Side-chain replacements in a minibinder against a PadR-like regulator

The target, a PadR-like family transcriptional regulator from Actinomycetes: MVGDAARDDRETLLLRGTLDLVVLALLRTPNHAYGVVQDLQEAGFAQTGYGSVYPLVTRLRRQGLLAQESRPSPSGPARNVLRLTPAGSAALREWEARWRHHNARIESVLERTTSGAVTERKAHV

The starting binder, 85 residues long: MRTLSLEELAELEREFRRLAEEIIARYARRTERQRFADLDALDVLEDRVKRQLRRLGLATRESLARVDAVQDRVWQIVKAEEARQ

Predicted complex (target, then binder):
């Protein structure tokens, strides 16, 4: 999992700012931080782990977007369950909408430049 | 949860700081399950300290930042260990 540091840096840069969105989305279903780490890795965010998720969750809690509550665990000690606050749910909706908007613009450019649309640009105005 | 006395809050803060130092010292040699339990326990204590600071009227930018600094040191160690593995 840990390896190709130079390539991981580029992927990390592209994912920067989107992990908050993804973590908030995963916590639409309340879960503990360990569960979020597992969910991220299963979704293909192979570079994420405790060092990425716990500080991020801590920051989101400090911003009032997440709350935590201790709950009994059937298989061991009580665990902290994280959930969205009302502010967290609102942030998730806003950030998702913003991301989808920007992503659509990026996809439009990528599609246009692959289909040859770039050759139709004016040379000069 | 009841409001603690100032002496009880000081003891809670010491417990929080002690756990943080123990985690920093032992994190590299803990199993994944033990690491999870350690970090969750730290989060519980941090939350309890902050709640008591608020209940006692002692939650200021400075006092909350001191609590945050302890936890952030732990996150630095966790990040460093993950990068090594």
């Amino acid at each position: 999992m840990v390896g190709d540091a130079a390539r991981d840096d580029r992927e990390t840069l592209l994912l920067r700012g989107t992990l908050d969105l993804v973590v908030l989305a995963l916590l639409r279903t309340p879960n503990h931080a360990y569960g979020v780490v597992q969910d991220l890795q299963e979704a293909g965010f192979a570079q994420t782990g405790y060092g990425s998720v716990y500080p991020l969750v801590t920051r989101l809690r400090r911003q009032g977007l997440l709350a935590q509550e201790s709950r009994p665990s059937p298989s061991g000690p009580a665990r902290n369950v994280l959930r969205l606050t009302p502010a967290g749910s609102a942030a998730l909706r806003e950030w998702e909408a913003r991301w989808r908007h920007h992503n659509a613009r990026i996809e439009s450019v990528l599609e246009r430049t692959t289909s040859g649309a770039v050759t139709e640009r004016k040379a000069h105005v | 949860m009841r409001t603690l006395s100032l002496e009880e809050l000081a003891e809670l803060e010491r417990e929080f700081r002690r756990l943080a130092e123990e985690i920093i010292a032992r994190y590299a040699r803990r199993t994944e399950r033990q690491r999870f339990a350690d970090l969750d326990a730290l989060d519980v204590l941090e939350d309890r300290v902050k709640r008591q600071l608020r209940r006692l009227g002692l939650a200021t930018r400075e006092s909350l930042a001191r609590v945050d600094a302890v936890q952030d040191r732990v996150w630095q160690i966790v990040k460093a260990e993950e990068a090594r593995q």

The site centered on a target helix carrying Y50, G51, S52, Y54, P55, T58, R61 and R62. Around it lay target Y34 on another helix, the loop residue G49, and the strand residues Q68 and N80. The binder met this surface with its second and third helices.

All complexes were modeled, so every structure and binding outcome here is a prediction rather than a measurement. Each mutant was compared with the parent sequence, meaning the best design up to that point.

The first mutant combined D43N in binder helix 2 with D68N in helix 3, and predicted affinity increased. N43 kept the backbone hydrogen bond to target Q68, while N68 stayed against target R62 but gave up its salt bridge and backbone hydrogen bond. Each replacement removed a negative charge, but the contacts did not explain the gain, and neither could be credited alone. Both were carried forward.

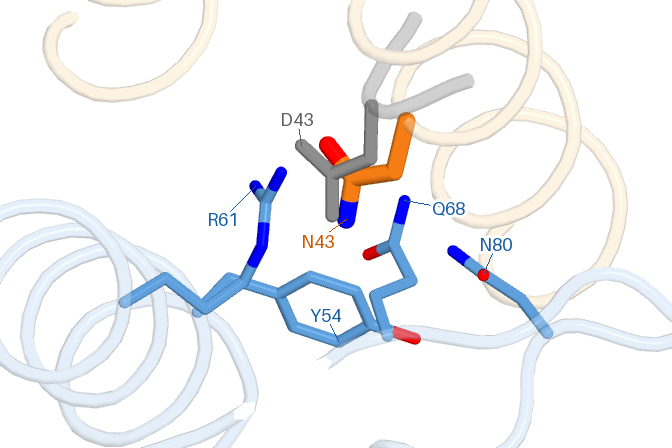
D43N near target Y54, R61, Q68 and N80, with the old side chain in gray, the new one in orange and target residues in blue. Each close-up shows one of several predicted models, with close polar atoms joined by dashes; the text goes by what most predictions agree on, which may be fewer bonds.

With E82N, near the end of helix 3, the mutant ranked far lower. The glutamate had hydrogen-bonded to the backbone of target G49, G51 and S52 and to the S52 side chain; with asparagine, the complex could not be modeled reliably. Exposed backbone NH groups at the start of a helix suit a carboxylate, and a shorter, neutral amide probably could not fill that role.

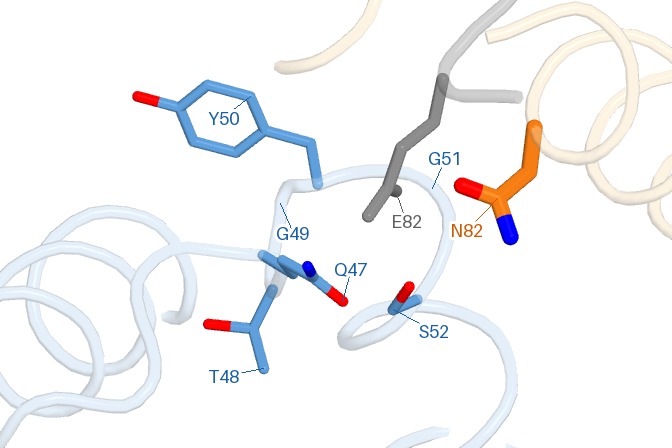
E82N beside target residues Q47 through S52.

N43M, in helix 2, had a positive predicted effect. Methionine preserved the backbone hydrogen bond to target Q68 and added contact with target Y54, suggesting that a long nonpolar side chain covered this ring better than a small polar one. Elsewhere, binder D47 came against target Q68, and binder K79 left target P55. M43 joined the parent sequence.

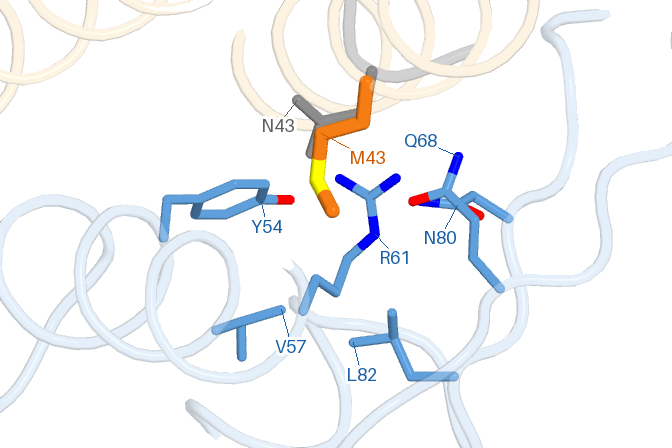
N43M among target Y54, V57, R61, Q68, N80 and L82.

Predicted affinity increased with D40E, also in helix 2. Aspartate had hydrogen-bonded to target Y54 and rested against target N80. Glutamate kept both contacts and added hydrogen bonds to the side chain and backbone of N80, presumably because its extra methylene gave it the reach. Binder M43 also settled against target Q68, and binder K79 against target G51 and P55, while binder V44 and D47 lost their contacts with N80 and Q68, respectively. E40 was carried forward.

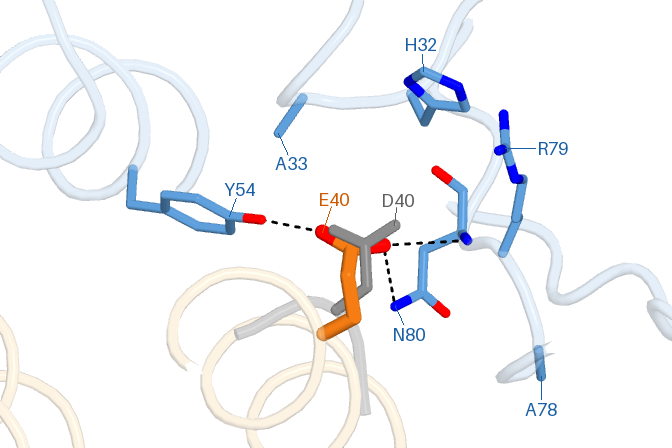
D40E with target H32, A33, Y54, R79 and N80.

The helix 2 replacement E46N had a strongly negative predicted effect. Glutamate had formed a salt bridge with target R61, whereas asparagine made no lasting contact. Binder R35 and F36 also came away from target Y50, and binder E40 lost its bond to the target N80 backbone. Binder E82 gained contact with Y50, but removing the charge seemed to unsettle helix 2 well beyond the replaced residue.

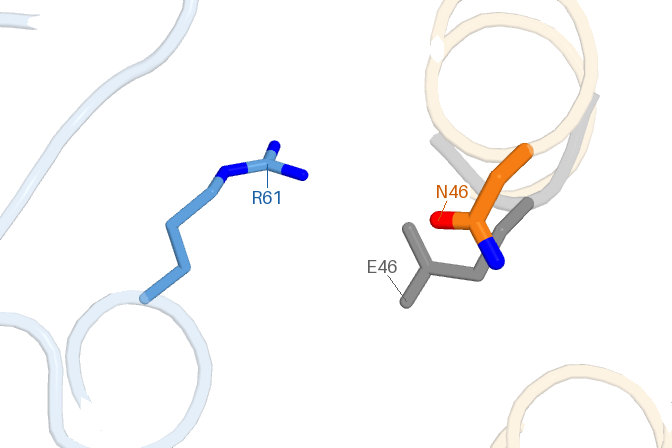
E46N opposite target R61.

E32N, early in helix 2, left predicted affinity essentially unchanged. Glutamate had lain against target Y50, and the shorter asparagine only grazed it. That contact evidently contributed little, and the parent sequence kept E32.

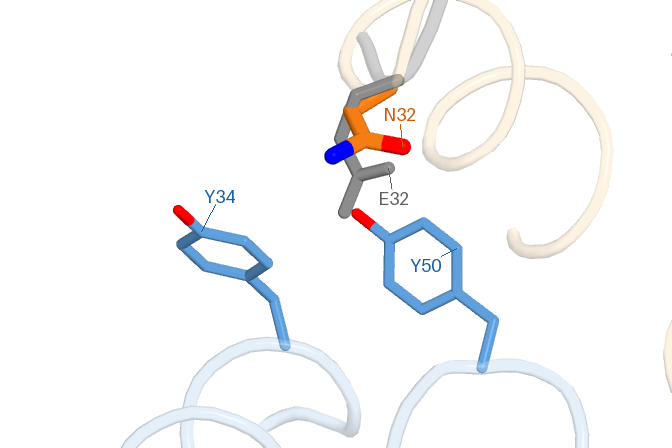
E32N near target Y34 and Y50.

A mutant carrying R35F and M43G, both in helix 2, ranked far lower. Binder R35 had leaned against target Y50, and binder M43 against target Y54 and Q68, but the mutant had no dependable placement. Glycine removes the side chain and tends to destabilize helices, while phenylalanine puts a rigid ring in place of a flexible, charged chain. Either replacement, or both, could have been responsible.

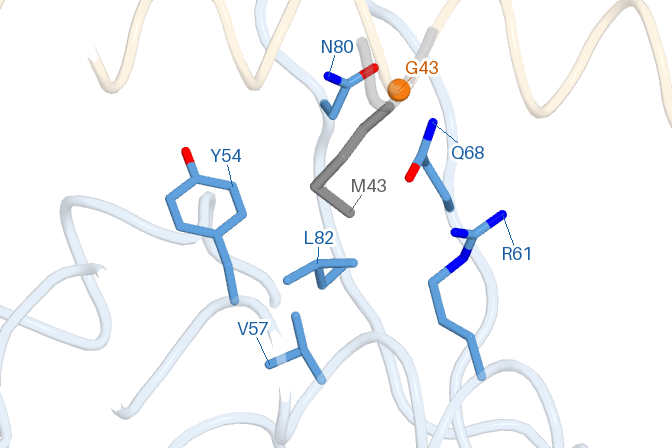
M43G, laid onto the parent's pose, with target Y54, V57, R61, Q68 and N80.

Predicted affinity decreased sharply with D72S in helix 3. The aspartate had formed a salt bridge with target R62, and the serine mutant yielded no trustworthy complex. Small and uncharged, serine probably could not hold the arginine as a carboxylate did.

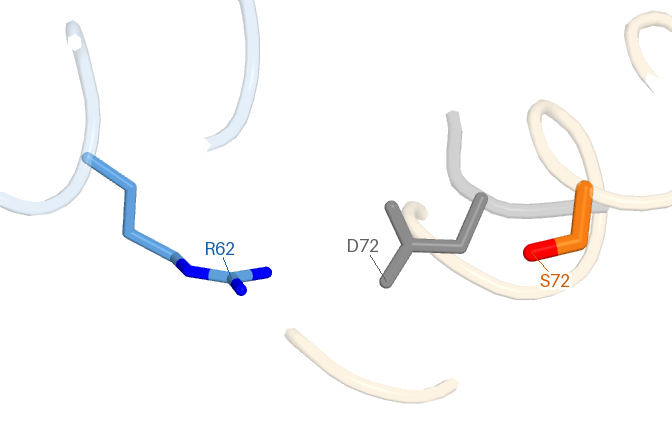
D72S facing target R62.

For N68W, in helix 3, the predicted effect was neutral. Asparagine had touched target R62 and hydrogen-bonded to it; tryptophan also lay against it, with a backbone hydrogen bond. Binder F36 gained contact with target P77, and binder K50 now sat near the like charge of target R61 instead of R62. The position apparently had room for a large ring without benefiting from it, and N68 stayed.

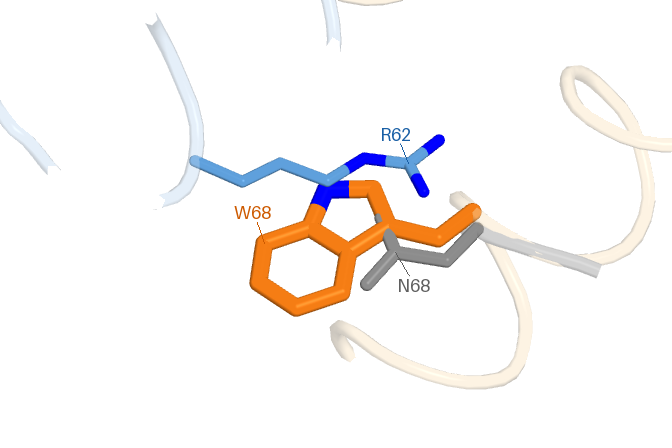
N68W alongside target R62.

The E40M mutant, altered in helix 2, ranked far below the parent sequence. Methionine touched target H32 and N80 but lost the hydrogen bonds to target Y54 and N80. Binder F36 and K79 also lost contacts along the target's central helix, and new contacts from binder D47 and R51 to target Q68 did not compensate. Methionine is about as long as glutamate, so length without hydrogen-bonding oxygens appeared insufficient.

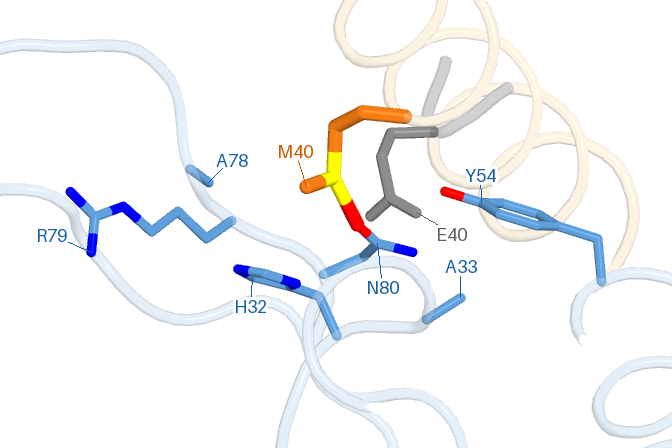
E40M among target H32, A33, Y54, R79 and N80.

Pairing Y27F in helix 1 with E40L in helix 2 produced a large decrease in predicted affinity. Binder Y27 had only brushed target Y50, whereas binder E40 had hydrogen-bonded to target Y54 and N80. The mutant's position on the target was uncertain. The result with methionine cast suspicion on leucine, although this pair could not separate the two effects.

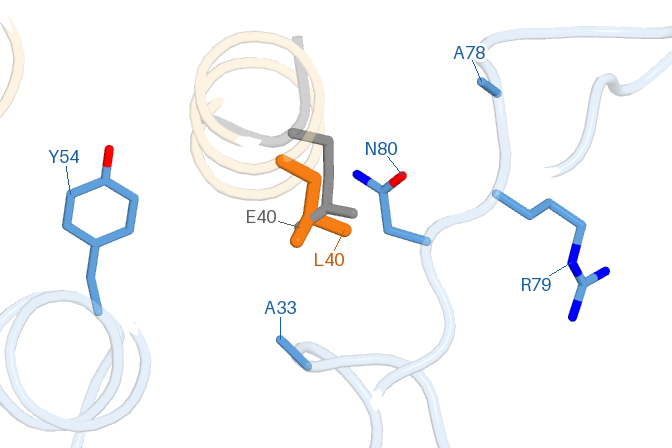
E40L with target A33, Y54, A78, R79 and N80.

R51K, in helix 2, ranked level with the parent sequence and was not adopted. Arginine had been at the margin of target Q68, and lysine made no persistent contact, while binder F36 picked up target P77. Exchanging one positive side chain for another seemed to matter little at this edge of the interface.

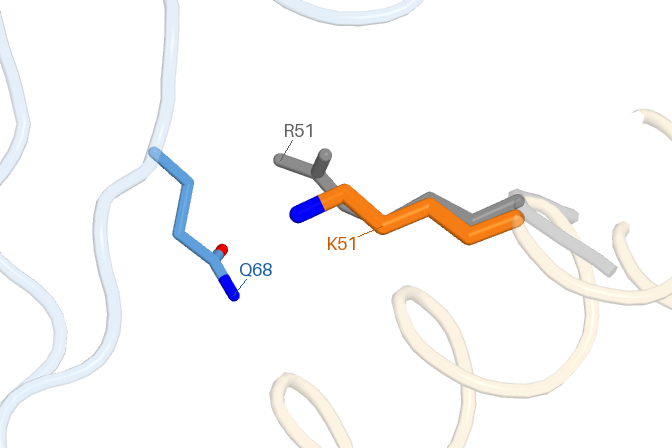
R51K near target Q68.

Together, V78S and E82N in helix 3 had a strongly negative predicted effect. Valine had rested against target Y50, and glutamate had bonded to the target backbone from G49 through S52. No reliable binding arrangement emerged for the mutant. E82N alone had caused a similar fall in an earlier parent sequence, so this result established nothing about serine at position 78.

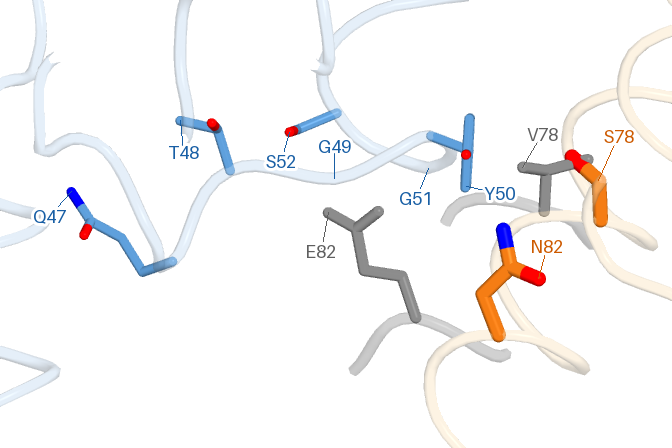
E82N and V78S beside target residues Q47 through S52.

Predicted affinity held steady with E46D in helix 2. Like glutamate, aspartate formed a salt bridge with target R61. Aspartate and asparagine are nearly the same size, so the contrast with E46N suggested that charge mattered here more than length. The parent sequence retained E46.

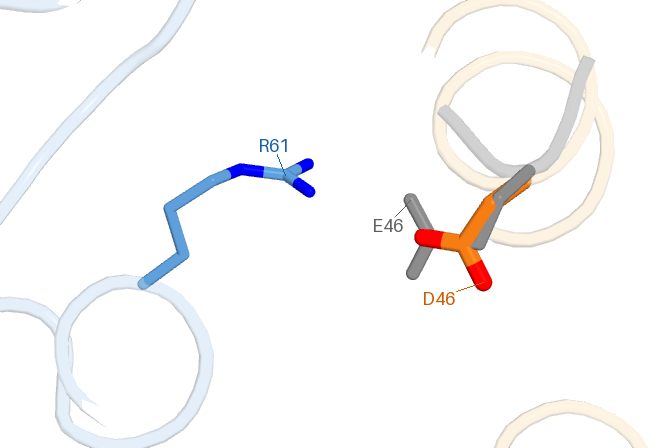
E46D opposite target R61.

The helix 3 replacement Q71E made no appreciable difference to the ranking. A hydrogen bond to target R62 became a salt bridge. With binder D72 already paired to that arginine, another carboxylate may have added too little to repay the cost of shedding its water. Q71 was kept.

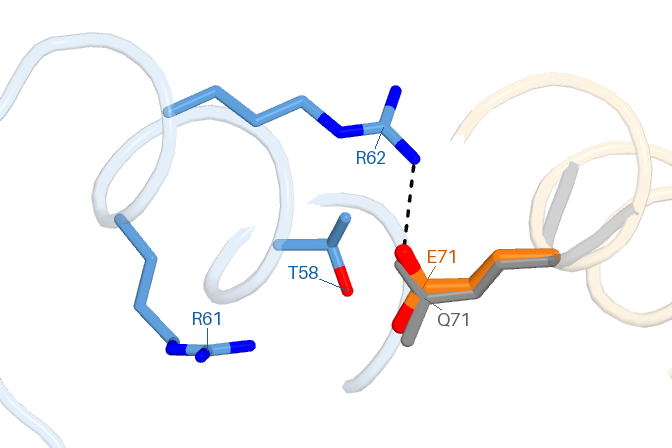
Q71E with target T58, R61 and R62.

With E40L alone in helix 2, predicted affinity decreased steeply. Glutamate's hydrogen bonds to target Y54 and N80 were unavailable to the leucine side chain, and modeling gave no convincing complex. This replacement was therefore sufficient to account for the fall seen with Y27F and E40L. As with methionine, a nonpolar group seemed ill suited to these polar partners.

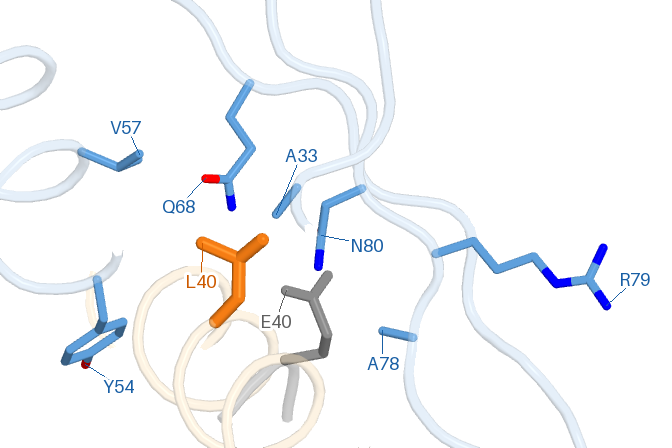
E40L among target A33, Y54, V57, Q68, R79 and N80.

N68D restored the starting residue at this helix 3 position, and the predicted effect was negligible. Contact with target R62 remained, with a salt bridge in place of the hydrogen bond. This suggested that the first mutant's gain had come mainly from D43N, although the surrounding sequence had since changed. N68 remained in the parent sequence.

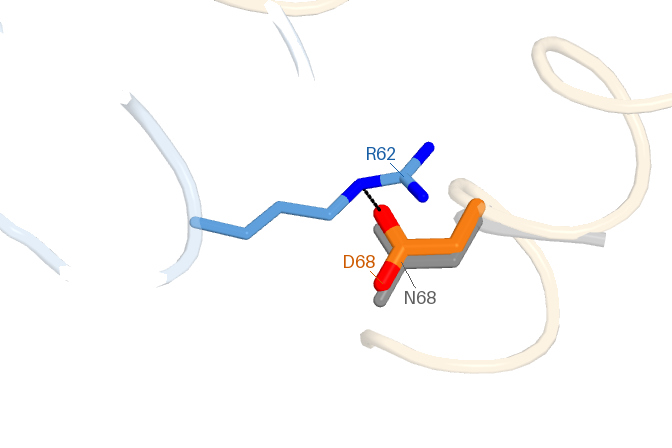
N68D alongside target R62.

The Q71R mutant, changed in helix 3, ranked much lower. Glutamine had hydrogen-bonded to target R62, but with arginine the binder could not be placed with any certainty. Since neutral and negative residues were both tolerated, repulsion from R62 was a likely cause, perhaps compounded by the larger side chain.

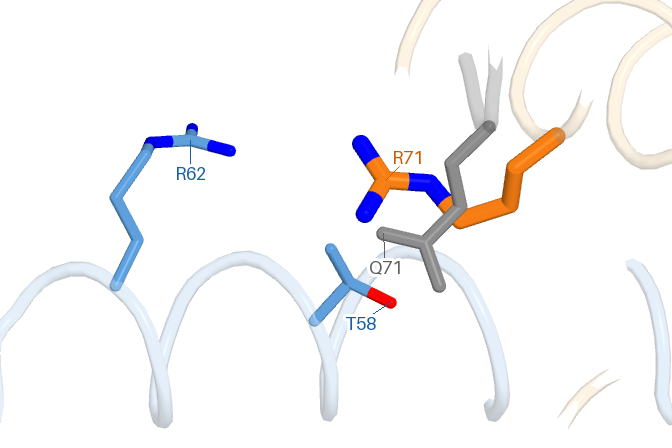
Q71R near target T58 and R62.

The best design overall differed from the start by D40E, D43M and D68N. It ranked far higher than the starting binder, and its interface was modeled with confidence.

Its sequence was: MRTLSLEELAELEREFRRLAEEIIARYARRTERQRFADLEALMVLEDRVKRQLRRLGLATRESLARVNAVQDRVWQIVKAEEARQ

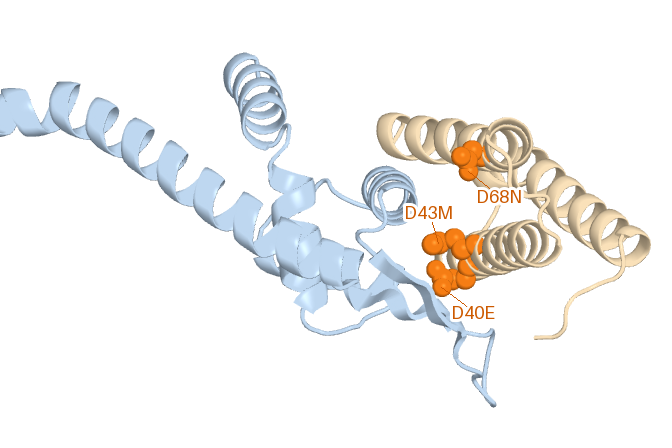
The final complex, with the target in pale blue, the binder in pale orange and the side chains that differ from the start as orange spheres.

Taken together, the predictions favored acidic binder residues at distinct points along the site: glutamate at 40 to reach target Y54 and N80, glutamate or aspartate at 46 for target R61, aspartate at 72 for target R62, and glutamate at 82 for the start of the target's central helix. At binder position 43 they favored nonpolar methionine, lying against target Y54 and Q68. Binder F36, L39 and W75 supplied further nonpolar contact with the target tyrosines, and binder D47 also paired with target R61, but none of these was varied.

Binder positions 32, 51 and 68 tolerated the replacements tried, and extra salt bridges to target R62 from 68 or 71 brought no predicted gain. The predictions argued against nonpolar residues at 40, small neutral ones in place of the acids at 46, 72 and 82, and arginine at 71 beside target R62.